Interviewer: The target is small ribosomal subunit protein bS6: MKRYEGLYILETAGKEENIKEAIDKISDEIKAHKGKVENVQKMDKKPFARGDAERNEGYYVNIIFQAPNDALPGLRSKLALTGLIYRQLYIIEPPPPRVKAKPALETTKA

The starting nanobody is: QVQLVETGGGLVQPGGSLRLSCTASGFALSYHNTTWYRQAPGKQRELVAVINSLDGETNYTDSVRGRFTISRDNTKNMVYLQMNSLKPEDTAVYYCNVPGNSSWGQGTQVTVSS

Computed backbone of the complex, before any changes:
């Protein structure tokens, strides 16, 4: 079992209820991969830098969870196939209170 | 007023290839993850392939990985599904969609039989 921080950018499609649905799906998929969700932190909506389109924005969510070492590739693939997530990034351990050098983004493929 | 149109289906022998097209009126597909689904008679609609709008990353259900390729042409506002090495179990109506859209197109029929 390792502890992960999952950084997710969700596709809102202009509906707030889609955010809750996506968070629920992420949590359920973590559990399906023998994980345990510790904490969910909802962040604000942010427009993408090139978004002068009618709607091109994402909703940022952090989820702290534990899972077996081999869970991440399957979890990432299942979540990506949903189409609800613009980006998912995983950090093996949360940073300590003092900032340390990034773990070279040893995140699973994003 | 959003509309999705699927084309390119047909009858093909096992081992054959088809290229499906998805186009949209009223919005740019490049701003949304685009997903291909399929539904065989008497079965639930299933996810087949996704292309990510941010980075173009593709993901596939296991049964089509290595045989199907999803791609996008933003200048034509089109998303494609190239289907190679087709098998009888690929027989279905194929649909494309984007997140949050409840208005499905008519789909395009793919039939793989000898």
């Amino acid at each position: 079992m390792k502890r992960y921080e999952g950084l997710y950018i969700l596709e809102t499609a202009g509906k707030e209820e889609n955010i809750k649905e996506a968070i629920d799906k992420i949590s359920d998929e973590i559990k399906a991969h023998k994980g345990k969700v510790e904490n969910v932190q909802k962040m604000d909506k942010k427009p993408f830098a090139r978004g002068d389109a009618e709607r091109n924005e994402g909703y940022y969510v952090n989820i702290i969870f534990q899972a077996p070492n081999d869970a991440l590739p399957g979890l990432r693939s299942k979540l990506a196939l949903t189409g609800l997530i613009y980006r998912q990034l995983y950090i093996i351990e949360p940073p300590p209170p003092r900032v340390k050098a990034k773990p070279a983004l040893e995140t699973t493929k994003a | 007023q959003v509309q999705l149109v699927e084309t390119g289906g047909g009858l093909v022998q096992p081992g054959g290839s088809l290229r499906l097209s998805c186009t949209a009126s009223g919005f740019a597909l490049s701003y949304h993850n685009t997903t291909w689904y399929r539904q065989a008679p008497g079965k639930q609609r299933e996810l087949v392939a996704v292309i990510n709008s941010l980075d173009g990353e593709t993901n596939y259900t296991d049964s089509v990985r290595g045989r199907f390729t999803i791609s996008r042409d933003n200048t034509k506002n089109m998303v494609y599904l190239q289907m190679n090495s087709l098998k009888p179990e690929d027989t279905a109506v194929y649909y494309c969609n984007v997140p949050g859209n409840s208005s499905w197109g008519q789909g395009t029929q793919v039939t793989v039989s000898s």

Designer: Every structure and binding effect here comes from computation rather than measurement.

Interviewer: Numbering sequentially along each chain, the first round makes the binder swaps Y31A and N59D. What happens?

Designer: The pair is predicted to impair binding, so the starting design stays. In CDR1, Y31 lies against target R50 and A53, with a backbone hydrogen bond to target Y86, while N59 in CDR2 rests on target A80. The variant has no reliable pose. Losing the ring or adding a charge could be responsible.

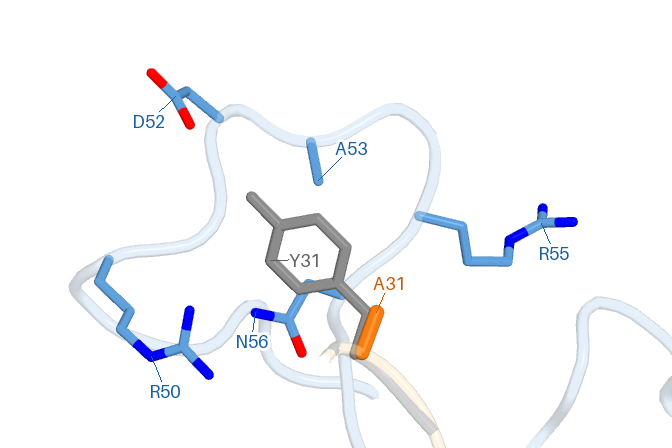
Y31A is overlaid on the earlier pose, with the old side chain gray, the new one orange, and target residues including R50 and A53 blue. Throughout, dashed lines are the polar contacts of just the one model drawn; a bond that most other predictions lack is treated as absent in the text.

Interviewer: What about E57F in CDR2?

Designer: It underperforms badly in silico. Binder E57 forms a salt bridge with target R76, which phenylalanine cannot do. No convincing complex emerges, suggesting that this charge pair helps anchor the binder.

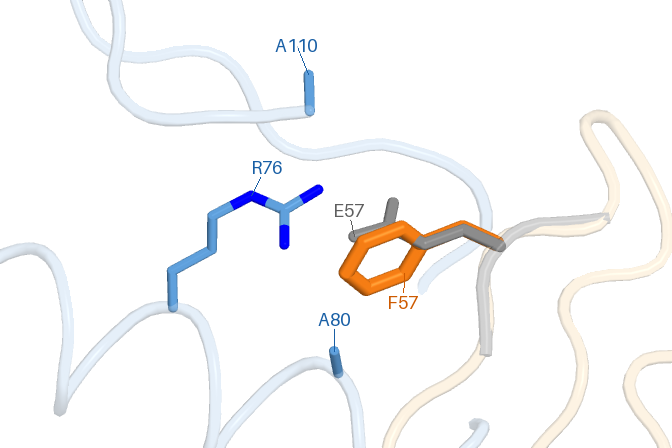
E57F is laid onto the earlier pose beside target R76 and A80.

Interviewer: How do S30I, Y31R, L54R and G100R fare together?

Designer: They are predicted to improve binding, and this becomes the running best. R31 trades tyrosine's contacts for a salt bridge to target D52, packing against E54 and a backbone hydrogen bond to R55. A positive charge plausibly suits that acidic loop. Where binder L54 leaned on target F48 and Y86, R54 lies along Y86 and R87 and hydrogen-bonds to the Y86 backbone.

In CDR3, G100 only grazed target A13 and N18, whereas R100 presses against E11 and R55. Binder I30 makes no lasting contact, and binder H32 and P99 lose contacts with target E11. The gain comes despite binder R54 and R100 each sitting near a target arginine, and no single swap can take the credit.

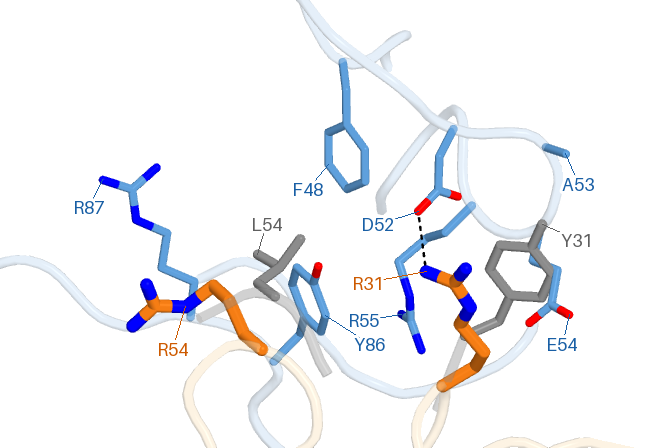
Y31R and L54R appear with target D52, E54, R55, Y86 and R87.

Interviewer: And a round of T35I, S53D, R54K and R100M?

Designer: That set is predicted to impair binding severely and is dropped. Binder T35 and S53 only brush the target, while R54 and R100 supply the packing just described. Replacing the arginines may be the cost, but with four swaps and no dependable pose, the cause stays open.

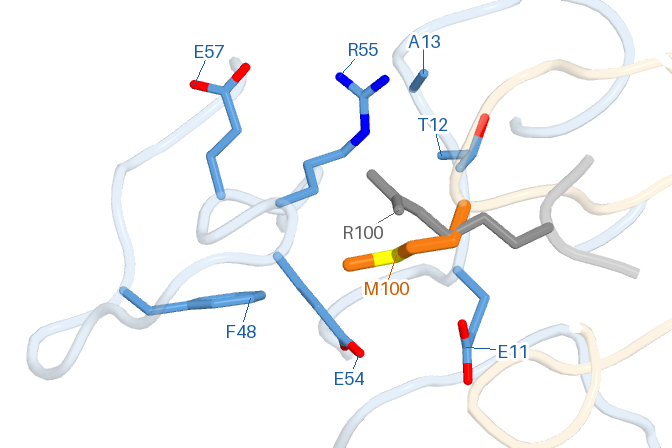
R100M is shown with target E11, A13 and R55.

Interviewer: What does R54G do alone?

Designer: In silico it underperforms by a wide margin, with no settled placement. Glycine has no side chain to lay along target Y86 and R87, and it may loosen CDR2. Both leucine and arginine make contact here, so bulk seems useful.

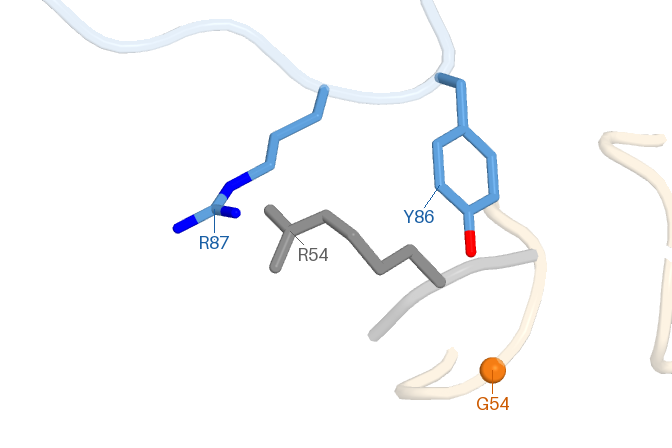
R54G is superimposed on the earlier pose near target Y86 and R87.

Interviewer: Nearby in CDR2, what about N52D with S53G?

Designer: Together they are predicted to impair binding greatly, and the pose is uncertain. Binder N52 hydrogen-bonds to the backbone of target I85 and Y86. Aspartate has a similar shape but lacks the amide's hydrogen-bond donor and adds a charge. That is a plausible cause, though this round cannot separate it from S53G.

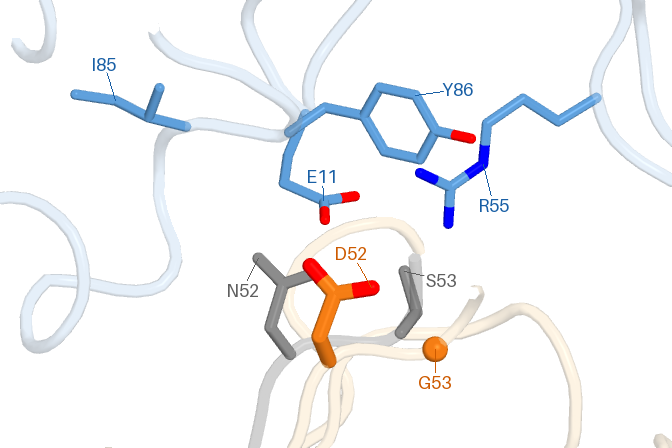
N52D and S53G are drawn with target E11, R55, I85 and Y86.

Interviewer: Next come N33Y, T35R, P99T and R100F. How do they compare?

Designer: They heavily underperform the running best in silico, without a trustworthy pose. Binder N33 hydrogen-bonds to the backbone of target G83 and I85, and binder T35 and P99 also sit by G83. Tyrosine and arginine may crowd this close approach, while R100F alters the side chain facing target E11. Any of these could contribute.

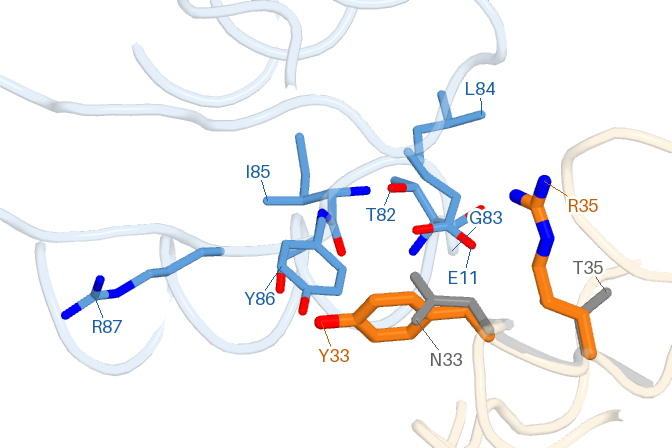
N33Y and T35R are overlaid on the earlier pose around target E11, G83 and I85.

Interviewer: And P99K by itself, in CDR3?

Designer: It is predicted to impair binding sharply. Proline rests against target G83 and restricts the binder's backbone. A long, flexible lysine may sacrifice both fit and loop shape, though there is no reliable pose to confirm it.

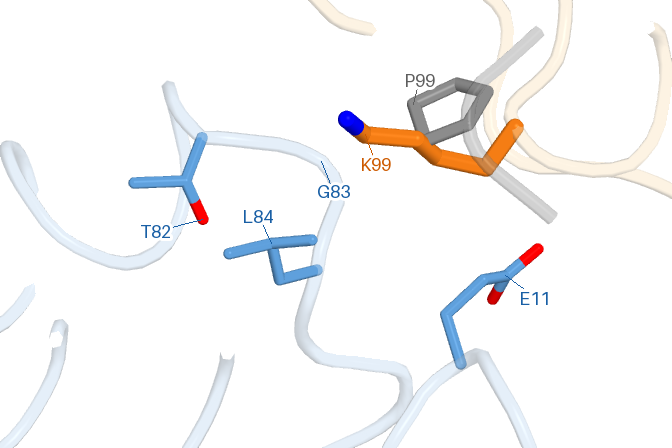
P99K appears alongside target E11, T82, G83 and L84.

Interviewer: What comes of R31K, N33G, N59Y and P99D?

Designer: The combination underperforms drastically in silico and cannot be placed with confidence. It changes the binder's partners for several target sites at once: the D52 charge, the G83 and I85 backbone, and helix residues A80 and L81. Removing the binder's N33 amide looks costly, but nothing isolates it.

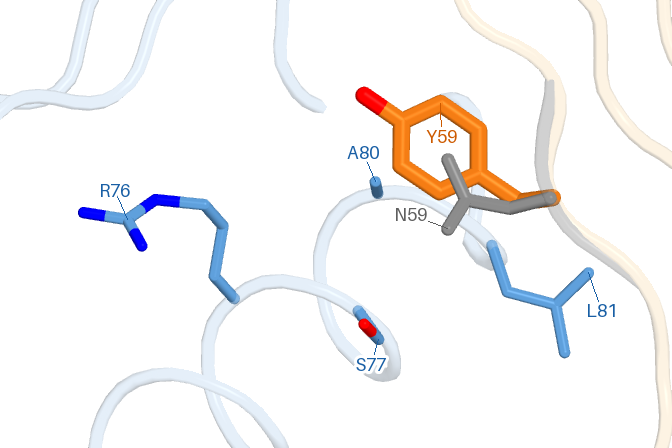
N59Y is set onto the earlier pose by target R76, S77, A80 and L81.

Interviewer: How about S53V?

Designer: Valine is predicted to impair binding, so it is not kept. The binder's serine only skims target E11, R55 and Y86, leaving little contact to lose. The variant's pose is unclear, but a branched side chain may fit this part of CDR2 poorly.

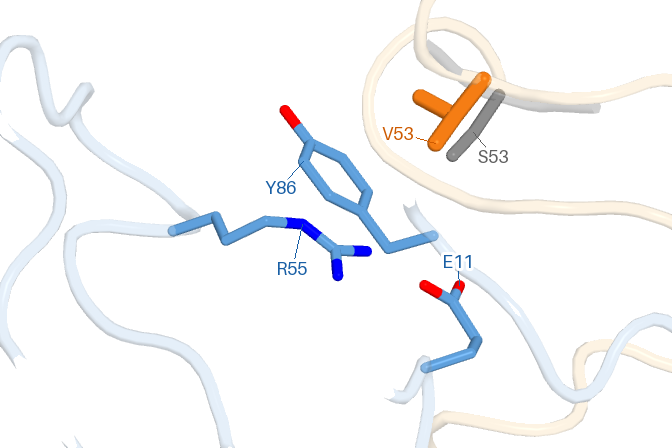
S53V is shown with target E11, R55 and Y86.

Interviewer: What happens with A28T and S53G?

Designer: This pair outperforms the running best in silico, and both swaps carry forward. In CDR1, A28 had no stable contact, but T28 reaches target E54. G53 retains just a light touch on target Y86. Binder H32 gains a hydrogen bond to the target's E54 backbone and packing against R55, while binder V50 now meets target G83.

Glycine may let the loops settle differently, though the credit cannot be divided. Its presence here also makes N52D the likelier culprit in the earlier pairing.

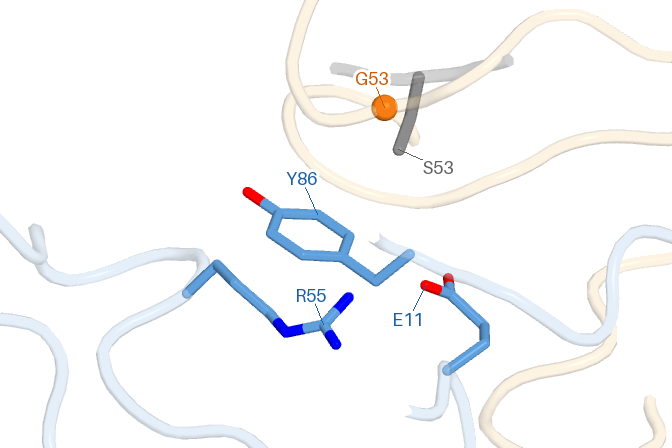
S53G is drawn near target E11, R55 and Y86.

Interviewer: And R31K with R100H?

Designer: These swaps are predicted to impair binding, so both arginines stay. K31 keeps the positive charge yet loses the salt bridge to target D52, merely grazing E54 and Y86. H100 still contacts target E11 and A13 but no longer R55. Binder H32 also loses its bond to the target's E54 backbone. Arginine's reach may matter at either position.

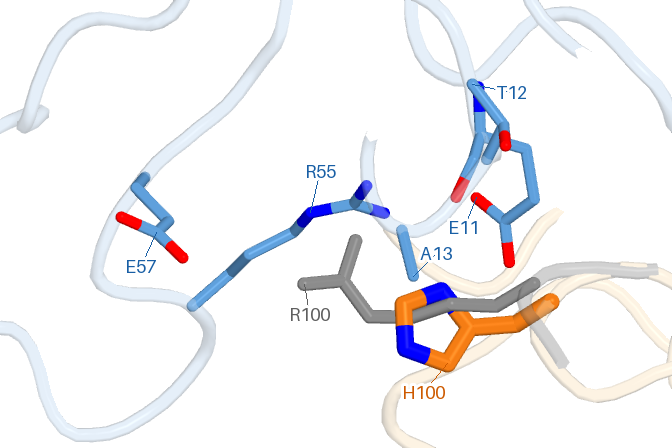
R100H appears with target E11, A13 and R55.

Interviewer: What does N101S do in CDR3?

Designer: It underperforms in silico. Neither side chain holds a steady contact with the target, so direct contacts do not explain this. Binder R31 loses packing against target D52, and binder H32 its bond to the target's E54 backbone, hinting at an indirect effect.

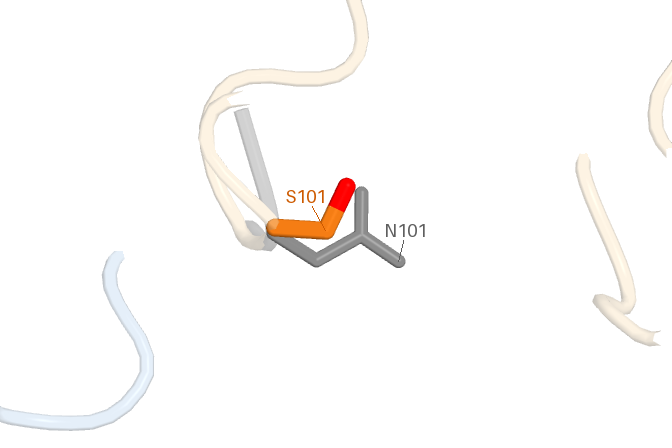
The binder's N101S swap is shown in close-up.

Interviewer: How does P99R fare?

Designer: It is predicted to impair binding strongly. Beyond proline's contact with target G83, arginine reaches E11 and L84 and forms a salt bridge with E21. However, binder H32 loses contacts with target E54 and R55, and binder R100 loses its hydrogen bond to the target's E11 backbone. Alongside P99K, this suggests that proline's shaping of the loop is worth more than the added contacts.

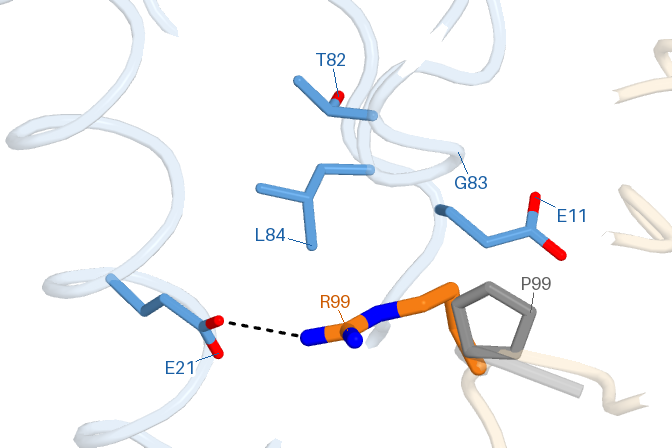
P99R is shown among target E11, E21, G83 and L84.

Interviewer: What about V50A in CDR2?

Designer: Alanine is predicted to improve binding and joins the running best. Valine touched target L81 and G83, whereas alanine keeps only L81. Binder N33 now packs against target G83, and target E54 gains a hydrogen bond from binder T28 and packing from binder H32.

There are losses too: binder R31's packing against target D52, and the bonds from binder H32 and N52 to the target backbone at E54 and I85, respectively. The smaller side chain may let its neighbours seat better overall.

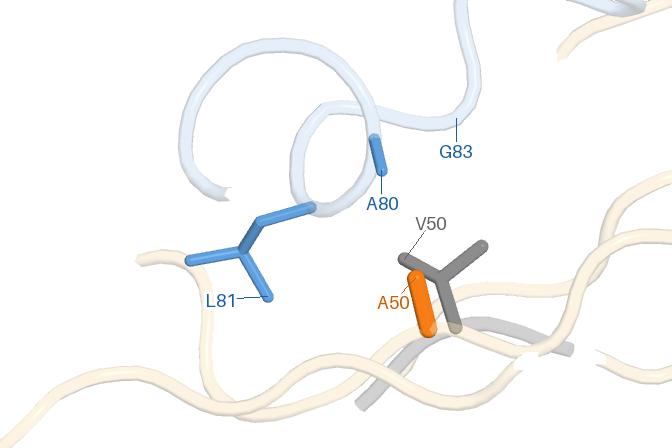
V50A is drawn beside target A80, L81 and G83.

Interviewer: And R100T?

Designer: Threonine underperforms severely in silico, so arginine remains. Binder R100 hydrogen-bonds to the target's E11 backbone and lies against E11, A13 and R55. T100 scarcely reaches target E11 and R55. Removing the like charge beside target R55 apparently cannot repay the lost contacts.

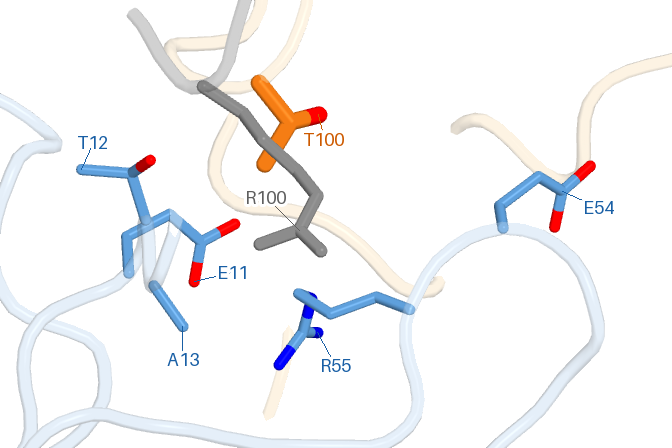
R100T appears with target E11, A13 and R55.

Interviewer: Which design is best overall?

Designer: The one carrying A28T, S30I, Y31R, V50A, S53G, L54R and G100R. It far outperforms the start in silico, with a confidently predicted interface.

Its sequence is: QVQLVETGGGLVQPGGSLRLSCTASGFTLIRHNTTWYRQAPGKQRELVAAINGRDGETNYTDSVRGRFTISRDNTKNMVYLQMNSLKPEDTAVYYCNVPRNSSWGQGTQVTVSS

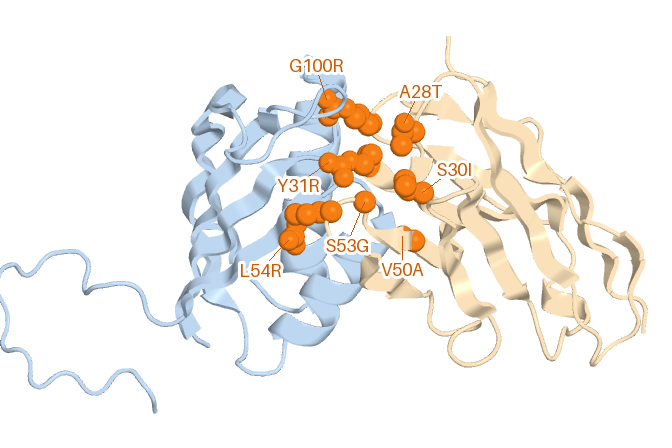
The whole final complex shows the target in pale blue and the binder in pale orange, with side chains that differ from the start as orange spheres.

Interviewer: What does this target want from a binder?

Designer: The predictions favor two charge pairs, binder R31 with target D52 and binder E57 with target R76. They favor long side chains that both pack and hydrogen-bond: binder R54 along target Y86 and R87, and binder R100 by target E11, even with like charges nearby.

The binder's N33 and N52 amides bond to the target backbone around G83 to Y86, and its polar T28 and H32 engage target E54 and R55. Support for these four, and for R31, comes from contacts or combined swaps. Binder L47, A50 and N59 cover target L81.

The predictions also favor small residues at binder positions 50 and 53, proline at 99 and asparagine at 101. They argue against stripping the side chain at 54, shortening it at 100, replacing the acid at 57 with a hydrophobic ring, or trading P99 for a long, positively charged residue.